Biochemist: The target is GDP/GTP pyrophosphokinase from Enterobacterales, possibly just one domain of it, and the binder is an antibody Fv.

Target sequence: MADSGEMLDEVRSQVFDDRVYVFTPKGDVVDLPAGSTPLDFAYHIHSDVGHRCIGAKIGGRIVPFTYQLQMGDQIEIITQKQPKP

Starting design: VH: QVHLVQSGSELKKPGASVKVSCKASGYTSRFRGAKWVRQAPGQGLEWMGWIIEYLDETAYAQGFTGRFVFSLDTSVDTAFLEISSLKTEDTGIYYCATEVTRRRRRRRGSDEFNVVWGRGTLVTVSS VL: QSVLTQPPSASGTPGQSVNISCSGSSSNIGRLFVYWYQQLPGTAPKLLIYRNNNRPSGVPDRFSGSKSDTSASLAISGLRSEDEADYYCATSDSYLLVNLFGGGTKLTVL

Modelled complex:
């Protein structure tokens, strides 16, 4: 049986939702851990989006990869393009 | 509990076309794309490319940029591979695969990740 | 000729350990995540290892992955006859912007 300190921590964890809900440019909802960055978003969408990610826009503005996503942000990932033959 | 159900085996003559379907079931939302893999008889796995809804984009590996077309119908959670002007060297098993991420039920740790594969569609091209 | 090089075969006896190597370059294994797939005879591939060293739910802990520099390794301990399969490493290439499979390794359990 967990002691009272462990029980309280469990309750606090459940009460403080540690998720952030954001949007793709098409309006799809994406559910990520709180503290997630644009690169975390890119990999969550797809591994190939993550690998090709060179930047991100939120609200039409470029954000640094240190930006932490906020509830309701709409994120556009900027990707490196495959070279044409 | 995501499953990818692929259409059945195809026997075709050179010059014909084929369209392979890959339907996601067990999703409660957003089939976001698929990767396609070819395996010729007795050979290894070969990435053909992918279609990703987020990018509104398809990408084709070298060697798959002409006769191969990926498409996606998100209204029925189905990806398609169409191969035109079939050649005998197109004979093989064609797999679709998709990434699946699920929230962990436990309060700690990162989300679960897996890649789900269809069972494959055998396409045989023979005179 | 795969950009990612694996030995074409490997073998071991039940209960032993085996390592399967995957050699690449700085533009792929050196920079990006490595994945391993198992393909049992007559079946679709199955993910064994993702993002270098993580196991999906349901994959036993006797399968482990590692990488160093431009090479990756799949280790299988406590070999069982049901481990007889083909094993593929996979990654992407950040310069070519393509996905890659290794050539595959056929593991025989003697």
């Amino acid at each position: 049986m967990a002691d009272s300190g462990e029980m309280l921590d469990e309750v606090r964890s459940q009460v403080f939702d540690d998720r952030v809900y954001v949007f793709t440019p098409k309006g799809d909802v994406v559910d990520l851990p709180a503290g997630s960055t644009p690169l975390d978003f890119a990999y969550h969408i797809h591994s190939d989006v993550g690998h090709r990610c060179i930047g991100a826009k939120i609200g039409g503005r470029i954000v640094p990869f240190t930006y932490q996503l906020q509830m309701g942000d709409q994120i556009e990932i900027i990707t490196q393009k495959q070279p044409k033959p | 509990q995501v499953h990818l159900v692929q259409s059945g085996s195809e026997l075709k003559k050179p010059g014909a076309s084929v369209k392979v379907s890959c339907k996601a079931s067990g999703y409660t939302s957003r089939f976001r794309g698929a990767k396609w893999v070819r395996q010729a008889p007795g050979q290894g796995l070969e990435w053909m490319g992918w279609i990703i809804e987020y990018l509104d984009e398809t990408a084709y590996a070298q060697g798959f940029t002409g006769r191969f077309v990926f498409s996606l119908d998100t209204s029925v959670d189905t990806a398609f591979l169409e191969i035109s002007s079939l050649k005998t060297e197109d004979t093989g098993i064609y797999y679709c695969a998709t990434e699946v991420t699920r929230r962990r039920r436990r309060r700690r740790g990162s989300d679960e990740f897996n890649v789900v594969w269809g069972r494959g569609t055998l396409v045989t091209v023979s005179s | 000729q795969s950009v990612l090089t694996q030995p074409p075969s490997a073998s071991g006896t039940p209960g032993q350990s085996v390592n399967i190597s995957c050699s690449g370059s700085s533009s792929n294994i050196g920079r990006l995540f490595v994945y391993w797939y198992q393909q049992l005879p007559g079946t679709a591939p199955k993910l064994l290892i993702y993002r270098n060293n993580n196991r999906p739910s349901g994959v036993p802990d006797r399968f482990s992955g590692s990488k160093s520099d431009t090479s990756a390794s799949l280790a299988i301990s406590g070999l069982r006859s049901e481990d007889e399969a083909d094993y593929y490493c996979a990654t992407s290439d950040s310069y070519l912007l393509v996905n890659l499979f290794g050539g595959g390794t056929k593991l025989t359990v003697l």

How does the antibody sit?

Structural biologist: All structures here are predictions, and every verdict on binding is computed from them rather than measured. Numbering is sequential along each chain, with H: and L: marking antibody residues and target residues left unprefixed.

The antibody surrounds the target's helical stretch from F41 to R52. H:K35 pairs with D48, H:E99 hydrogen-bonds to S47, and CDR-H2 lies against V49. The arginine-rich CDR-H3 reaches toward R19, while the light chain meets Y43, H51 and Q82.

Biochemist: Take H:R30N, H:I52W, H:R103W and L:L97Y together. H:R30 grazes D28 and V29, H:I52 rests on H46 and V49, H:R103 bonds to Y21 and D31, and L:L97 lies against Q80 and Q82. True or false: affinity rises?

Structural biologist: False; predicted affinity falls sharply, and no reliable pose emerges. The large rings may crowd the interface, but no single mutation can be blamed.

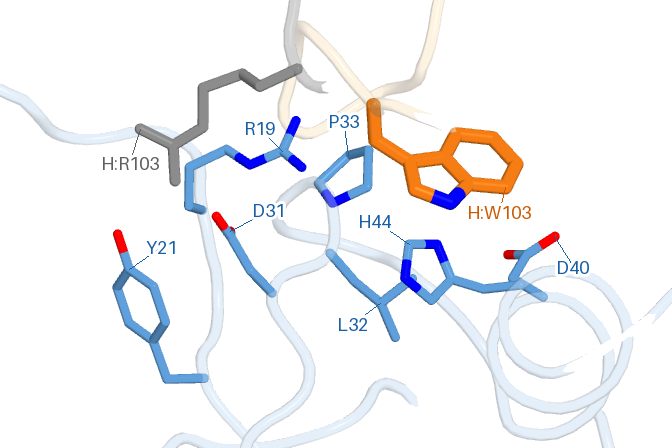
H:R103W near Y21 and D31, overlaid on the earlier pose, with the old side chain gray, the new one orange and target residues blue. In every panel, a dashed line is a polar contact in that particular model; the discussion ignores those that don't recur across predictions.

Biochemist: H:A59 in CDR-H2 only brushes Q82. Is H:A59Q bad news?

Structural biologist: It's neutral news in the prediction. Glutamine brushes Q82 too, apparently finding no partner for its amide, so alanine stays.

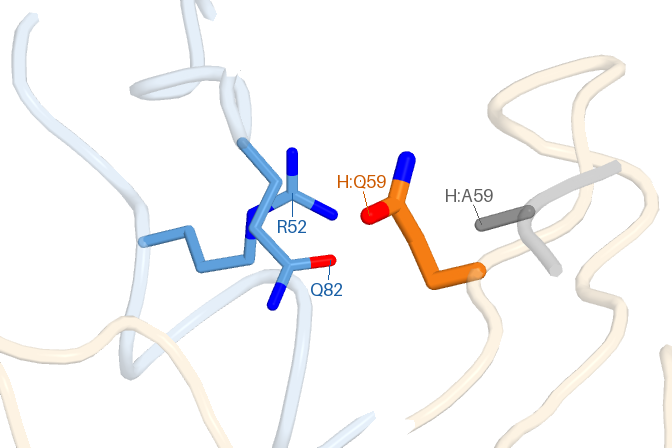
H:A59Q with R52 and Q82.

Biochemist: Consider H:Y54M, L:Y35Q, L:R51V and L:N99H. H:Y54 nestles among T24, P25, F41, I45, V49 and I77. L:Y35 hydrogen-bonds to S47 and L:N99 to D48, while L:R51 skims Y43 and S47. Does this design stick better?

Structural biologist: No, modelled binding is much worse, with no trustworthy pose. Disturbing a pocket and the helix's polar partners at once may be too much.

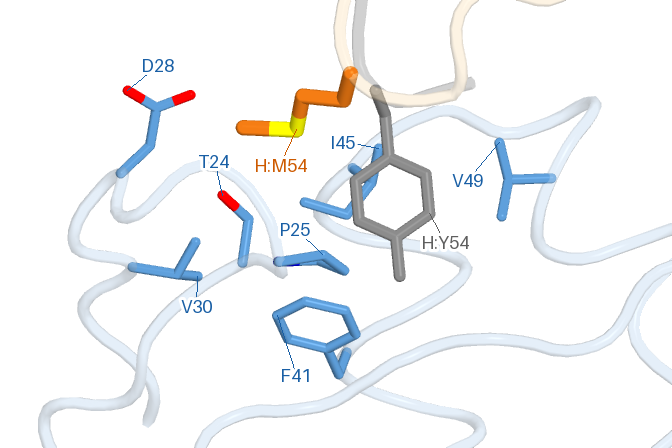
H:Y54M among P25, F41, I45 and V49.

Biochemist: I only want improvements. Does H:Y54K alone qualify? Besides filling that pocket, the tyrosine hydrogen-bonds to the backbone of I75 and I77.

Structural biologist: It doesn't; predicted binding goes down. Lysine pairs with D28 and touches I45 but gives up the rest, and H:D56 loses its salt bridge to K26. A new charge pair seems poor compensation for a ring that fills a greasy pocket and bonds to its backbone.

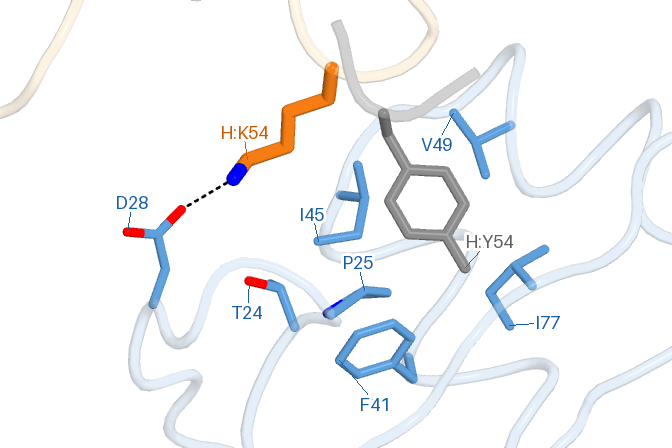
H:Y54K with D28, F41, I45 and I77.

Biochemist: Is the target held less tightly with just H:R30N, replacing the CDR-H1 arginine that grazes D28 and V29?

Structural biologist: No, about equally tightly in the model, so the starting design stands. Asparagine makes no lasting contact. This suggests that the earlier collapse involving H:R30N owed more to the accompanying mutations.

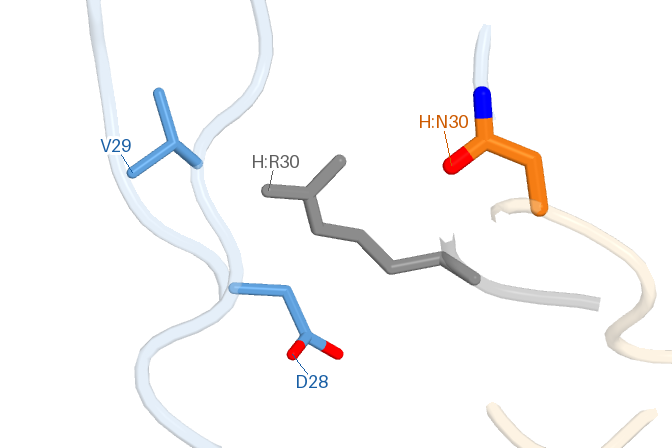
H:R30N beside D28 and V29.

Biochemist: Would binding suffer with H:R30K, H:L55F, H:T101A and L:R51G? H:L55 leans on V49 and H:T101 on H44, while both arginines make glancing contacts.

Structural biologist: Yes, it is predicted to suffer. Lysine skims D28 and phenylalanine keeps V49, but alanine and glycine lose touch with the target. H:Y54 also leaves V49, and L:Y35 loses its bond to S47. Thinner packing around the helix could be responsible.

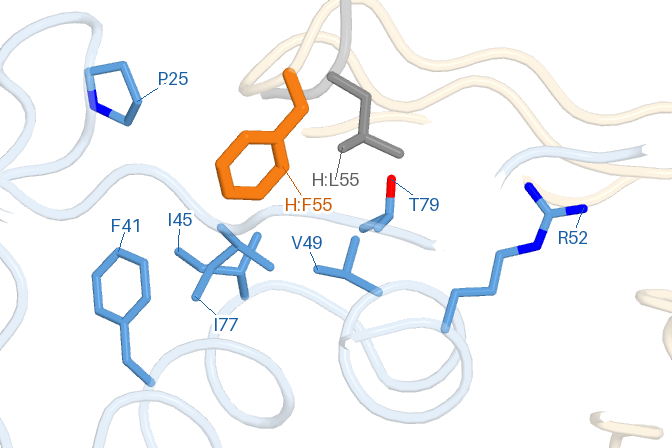
H:L55F near V49, I77 and T79.

Biochemist: H:K35 forms a salt bridge with D48, and H:E99 sits against H46 and bonds to S47's side chain and backbone. True or false: H:K35F with H:E99H boosts affinity?

Structural biologist: False; computed affinity drops steeply, and the complex has no dependable pose. This polar patch probably needs its charged partners, though the design doesn't separate their roles.

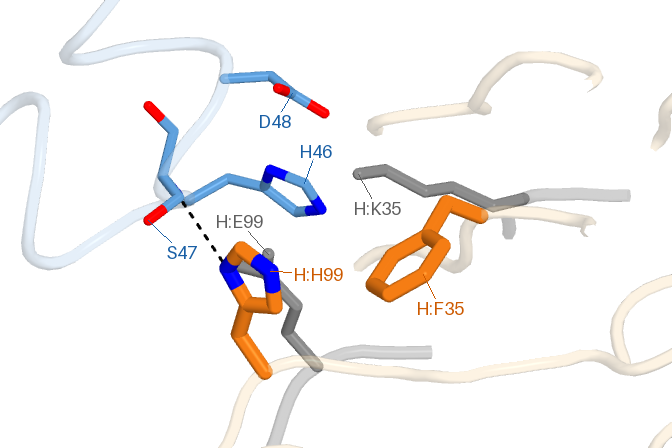
H:K35F and H:E99H with H46, S47 and D48.

Biochemist: H:R107 in CDR-H3 forms a salt bridge with E10. Is H:R107N bad news?

Structural biologist: No, good news: predicted binding rises, making this the best design so far. Asparagine has no stable contact itself, but the backbones of H:R108 and H:S110 now hydrogen-bond to R19, and H:D111 settles against P33. Releasing E10 may let the loop lie better along the target.

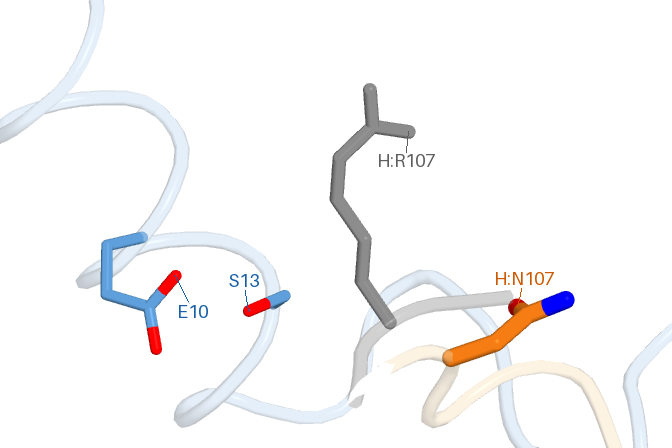
H:R107N with E10 and S13.

Biochemist: From there, do H:L55T, H:R103M, H:R108Y and L:L32S improve the grip? H:L55 touches V49, H:R103 bonds to Y21 and D31, H:R108 to S13 and R19, and L:L32 rests on H51.

Structural biologist: No, modelled binding worsens and the pose shifts. Methionine finds R19, P33, D40 and H44, but tyrosine only skims D40, and threonine and serine disengage. H:S110 and H:D111 also lose their bonds to R19, which the new packing apparently cannot offset.

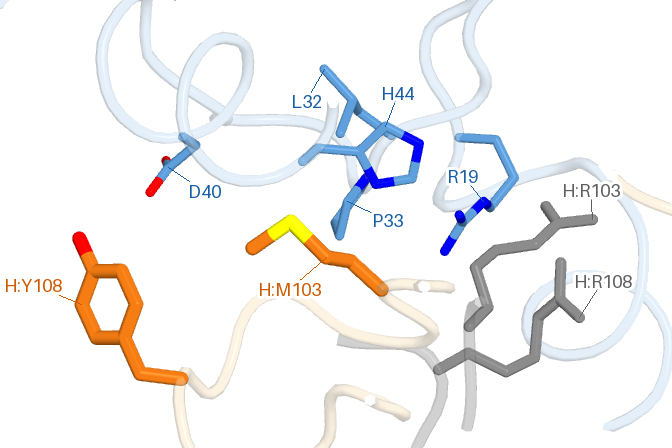
H:R103M and H:R108Y near R19, P33, D40 and H44, with the old binder overlaid on the new pose.

Biochemist: H:R106 has no persistent target contact. Does H:R106D qualify as an improvement?

Structural biologist: It doesn't; computed binding declines. Aspartate makes no lasting contact either. H:L55 gains T79, but the new R19 backbone bonds and P33 packing disappear, so the charge reversal may act through the loop's shape.

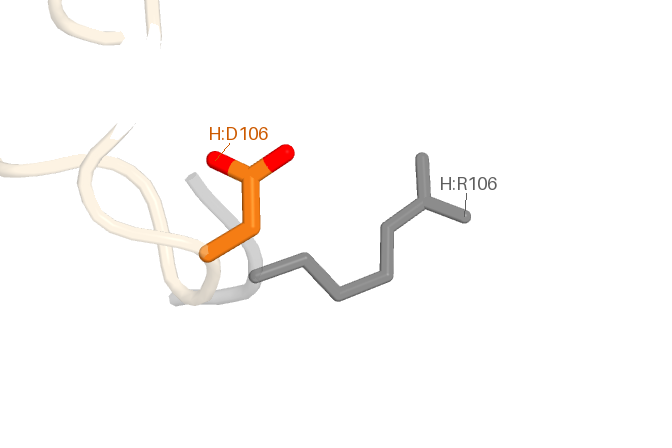
H:R106D, with no target residue close enough to draw.

Biochemist: Now H:G33A, H:R108P, H:G109S and L:L32I. H:G33 has no stable contact, H:R108 bonds to S13 and R19, H:G109 skims D18, R19 and P33, and L:L32 rests on H51. Is the target bound less tightly?

Structural biologist: No, more tightly in the prediction, and this becomes the best design so far. Proline lies against D18 and retains the backbone bond to R19. Alanine brushes H46, while serine and isoleucine keep their predecessors' contacts. Adding proline and removing glycine could steady CDR-H3, but the credit belongs to the whole set.

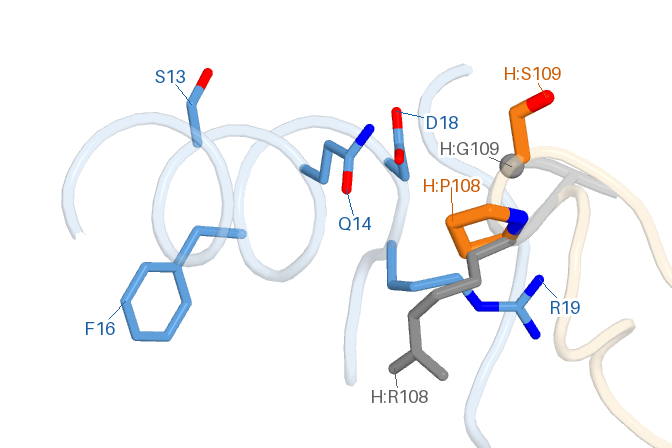
H:R108P and H:G109S near F16, D18 and R19.

Biochemist: Would binding suffer with H:E53Y and H:P108V? The glutamate now just grazes K26, and the proline meets D18 and R19.

Structural biologist: Yes, modelled binding suffers. Tyrosine gains packing and a backbone bond with K26, but valine disengages and H:S110 loses R19. A loosened CDR-H3 is a plausible cause, though neither mutation is isolated.

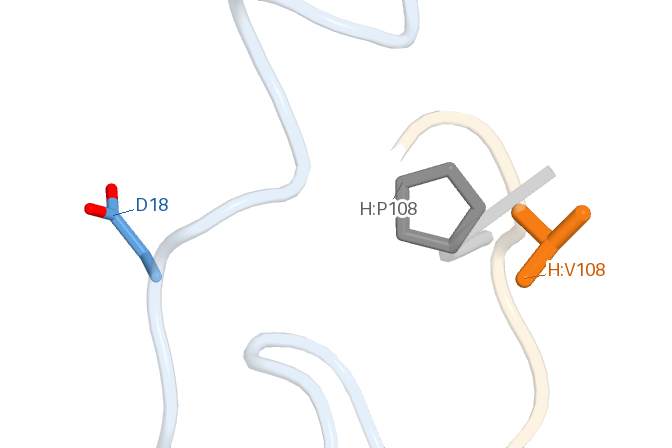
H:P108V beside D18.

Biochemist: H:A33 brushes H46, H:D111 meets R19 and P33, L:L96 skims Q82 and P83, and L:L97 lies along R52 and Q80 to Q82. True or false: H:A33L, H:D111E, L:L96Q and L:L97M together raise affinity?

Structural biologist: False; predicted affinity falls a long way. Leucine presses on H46, and glutamate and glutamine preserve the old contacts. Methionine gains P83 but loses K81 and a backbone bond to Q82, and H:S110 releases R19. These modest changes don't fully explain so large a drop.

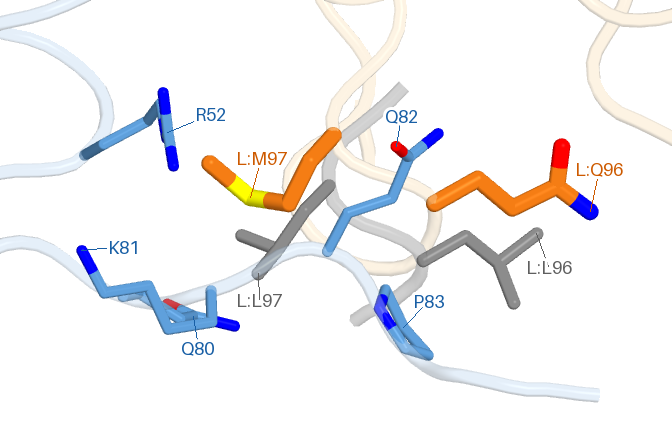
L:L97M and L:L96Q with R52 and Q80 to P83.

Biochemist: L:I32 in CDR-L1 rests on H51. Is L:I32Y bad news?

Structural biologist: Yes, computed binding weakens. Tyrosine still meets H51, but H:S110 loses R19 and L:L97 loses K81. The bulkier ring may nudge the antibody enough to disturb distant contacts.

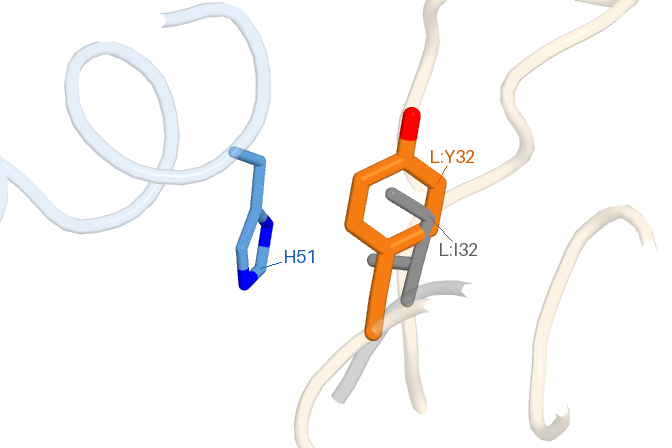
L:I32Y against H51.

Biochemist: Neither H:F31 in CDR-H1 nor L:Y95 in CDR-L3 makes lasting contact. Do H:F31L and L:Y95I make the antibody stick better?

Structural biologist: Yes, predicted binding improves, giving a new best design so far. Neither replacement engages the target, so contacts don't explain the gain.

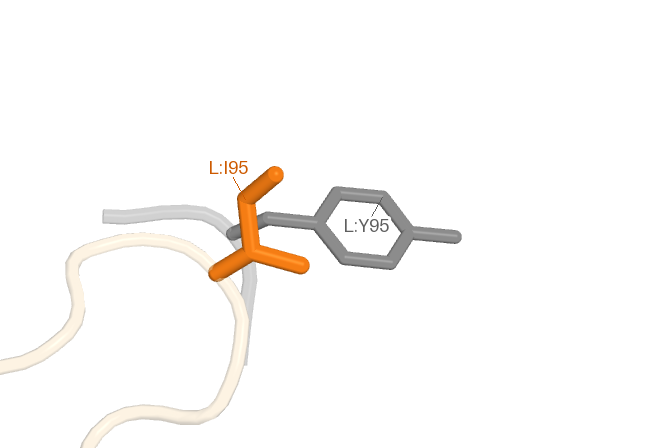
L:Y95I, with no target residue close enough to draw.

Biochemist: Does the set H:R32K, H:T101I, H:S109G and H:D111Y qualify as an improvement? H:R32 has no stable contact, H:T101 touches H44, H:S109 now bonds to D18 through its backbone, and H:D111 pairs with R19 and touches P33.

Structural biologist: It doesn't; modelled binding is about flat, so the set is dropped. Lysine pairs with D28, isoleucine keeps H44, and tyrosine bonds to R19 and the D31 backbone while covering P33 and H44. Glycine gives up D18, and H:P108 loses a contact with F16. Gains and losses may cancel.

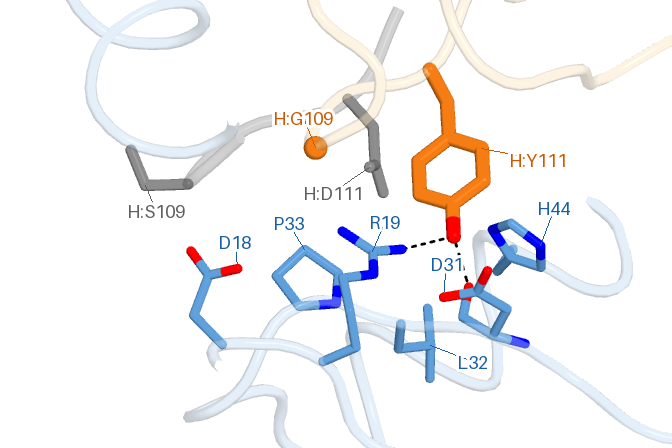
H:D111Y and H:S109G with D18, R19, D31, P33 and H44.

Biochemist: Is the target held less tightly after H:D111T and L:L97P? The aspartate meets R19 and P33, while the leucine lies along Q80 to Q82 and bonds to R52 through its backbone.

Structural biologist: Yes, far less tightly in the prediction. Threonine merely brushes P33, proline disengages, and H:W50 loses its packing against D48 and R52. Proline has no backbone NH and may distort CDR-L3, though losing the R19 salt bridge could also matter.

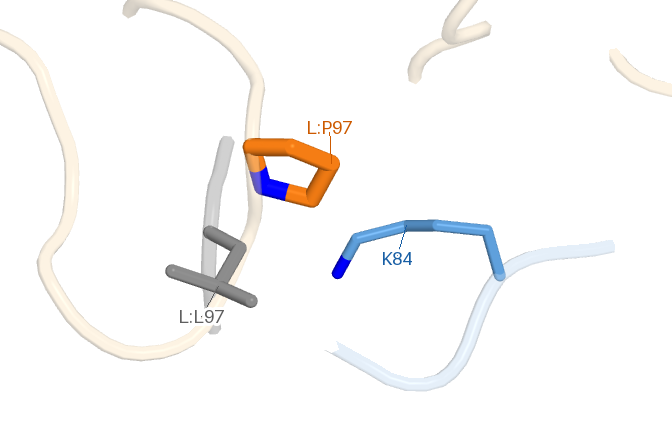
L:L97P near K84, with the old binder overlaid on the new pose.

Biochemist: H:R106 still has no persistent contact. Would binding suffer from H:R106D in the best design so far?

Structural biologist: No, it is predicted to hold roughly steady, and arginine stays. Aspartate remains unengaged and H:P108 loses F16, but the R19 backbone bonds survive this time. Perhaps the proline-containing loop better tolerates the charge reversal.

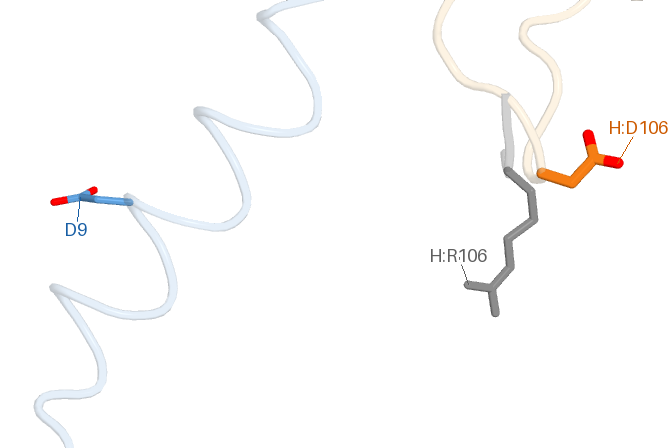
H:R106D with D9.

Biochemist: Which design is best overall?

Structural biologist: The one carrying H:F31L, H:G33A, H:R107N, H:R108P, H:G109S, L:L32I and L:Y95I. Its interface is confidently modelled, and its predicted binding is far better than the starting design's.

Final design: VH: QVHLVQSGSELKKPGASVKVSCKASGYTSRLRAAKWVRQAPGQGLEWMGWIIEYLDETAYAQGFTGRFVFSLDTSVDTAFLEISSLKTEDTGIYYCATEVTRRRRRNPSSDEFNVVWGRGTLVTVSS VL: QSVLTQPPSASGTPGQSVNISCSGSSSNIGRIFVYWYQQLPGTAPKLLIYRNNNRPSGVPDRFSGSKSDTSASLAISGLRSEDEADYYCATSDSILLVNLFGGGTKLTVL

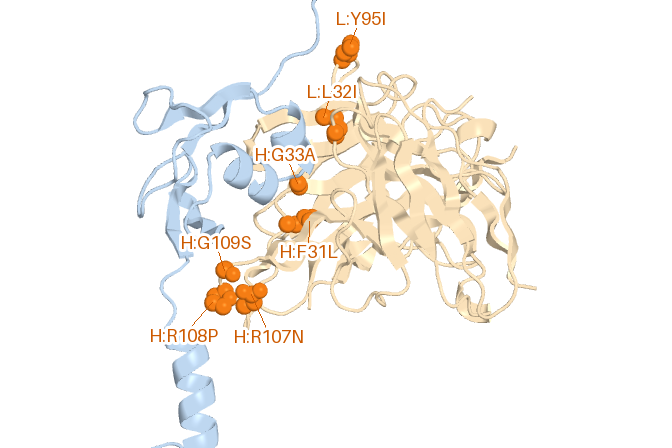
The whole final complex, with the target pale blue, the binder pale orange and side chains that differ from the start as orange spheres.

Biochemist: So what does this target want?

Structural biologist: The predictions favor tyrosine at H:54 in the pocket around F41, I45 and I77, and polar partners for S47 and D48, supplied by H:K35, H:E99, L:Y35 and L:N99. They also favor aliphatic packing at L:32 against H51 and at L:97 along Q80 to Q82. Evidence for the polar partners and L:97 comes only from combined mutations.

In CDR-H3, they favor asparagine over arginine at H:107 and a loop whose backbone bonds to D18 and R19, with proline at H:108 in the best version. H:111 seems to suit a side chain that bonds to R19, although that alone is no guarantee.

They argue against lysine in the tyrosine pocket, tyrosine at L:32, bulky rings replacing the charges beside S47 and D48, and changes that pull H:S110 off R19. An individual salt bridge can be worth less than the fit of the loop around it.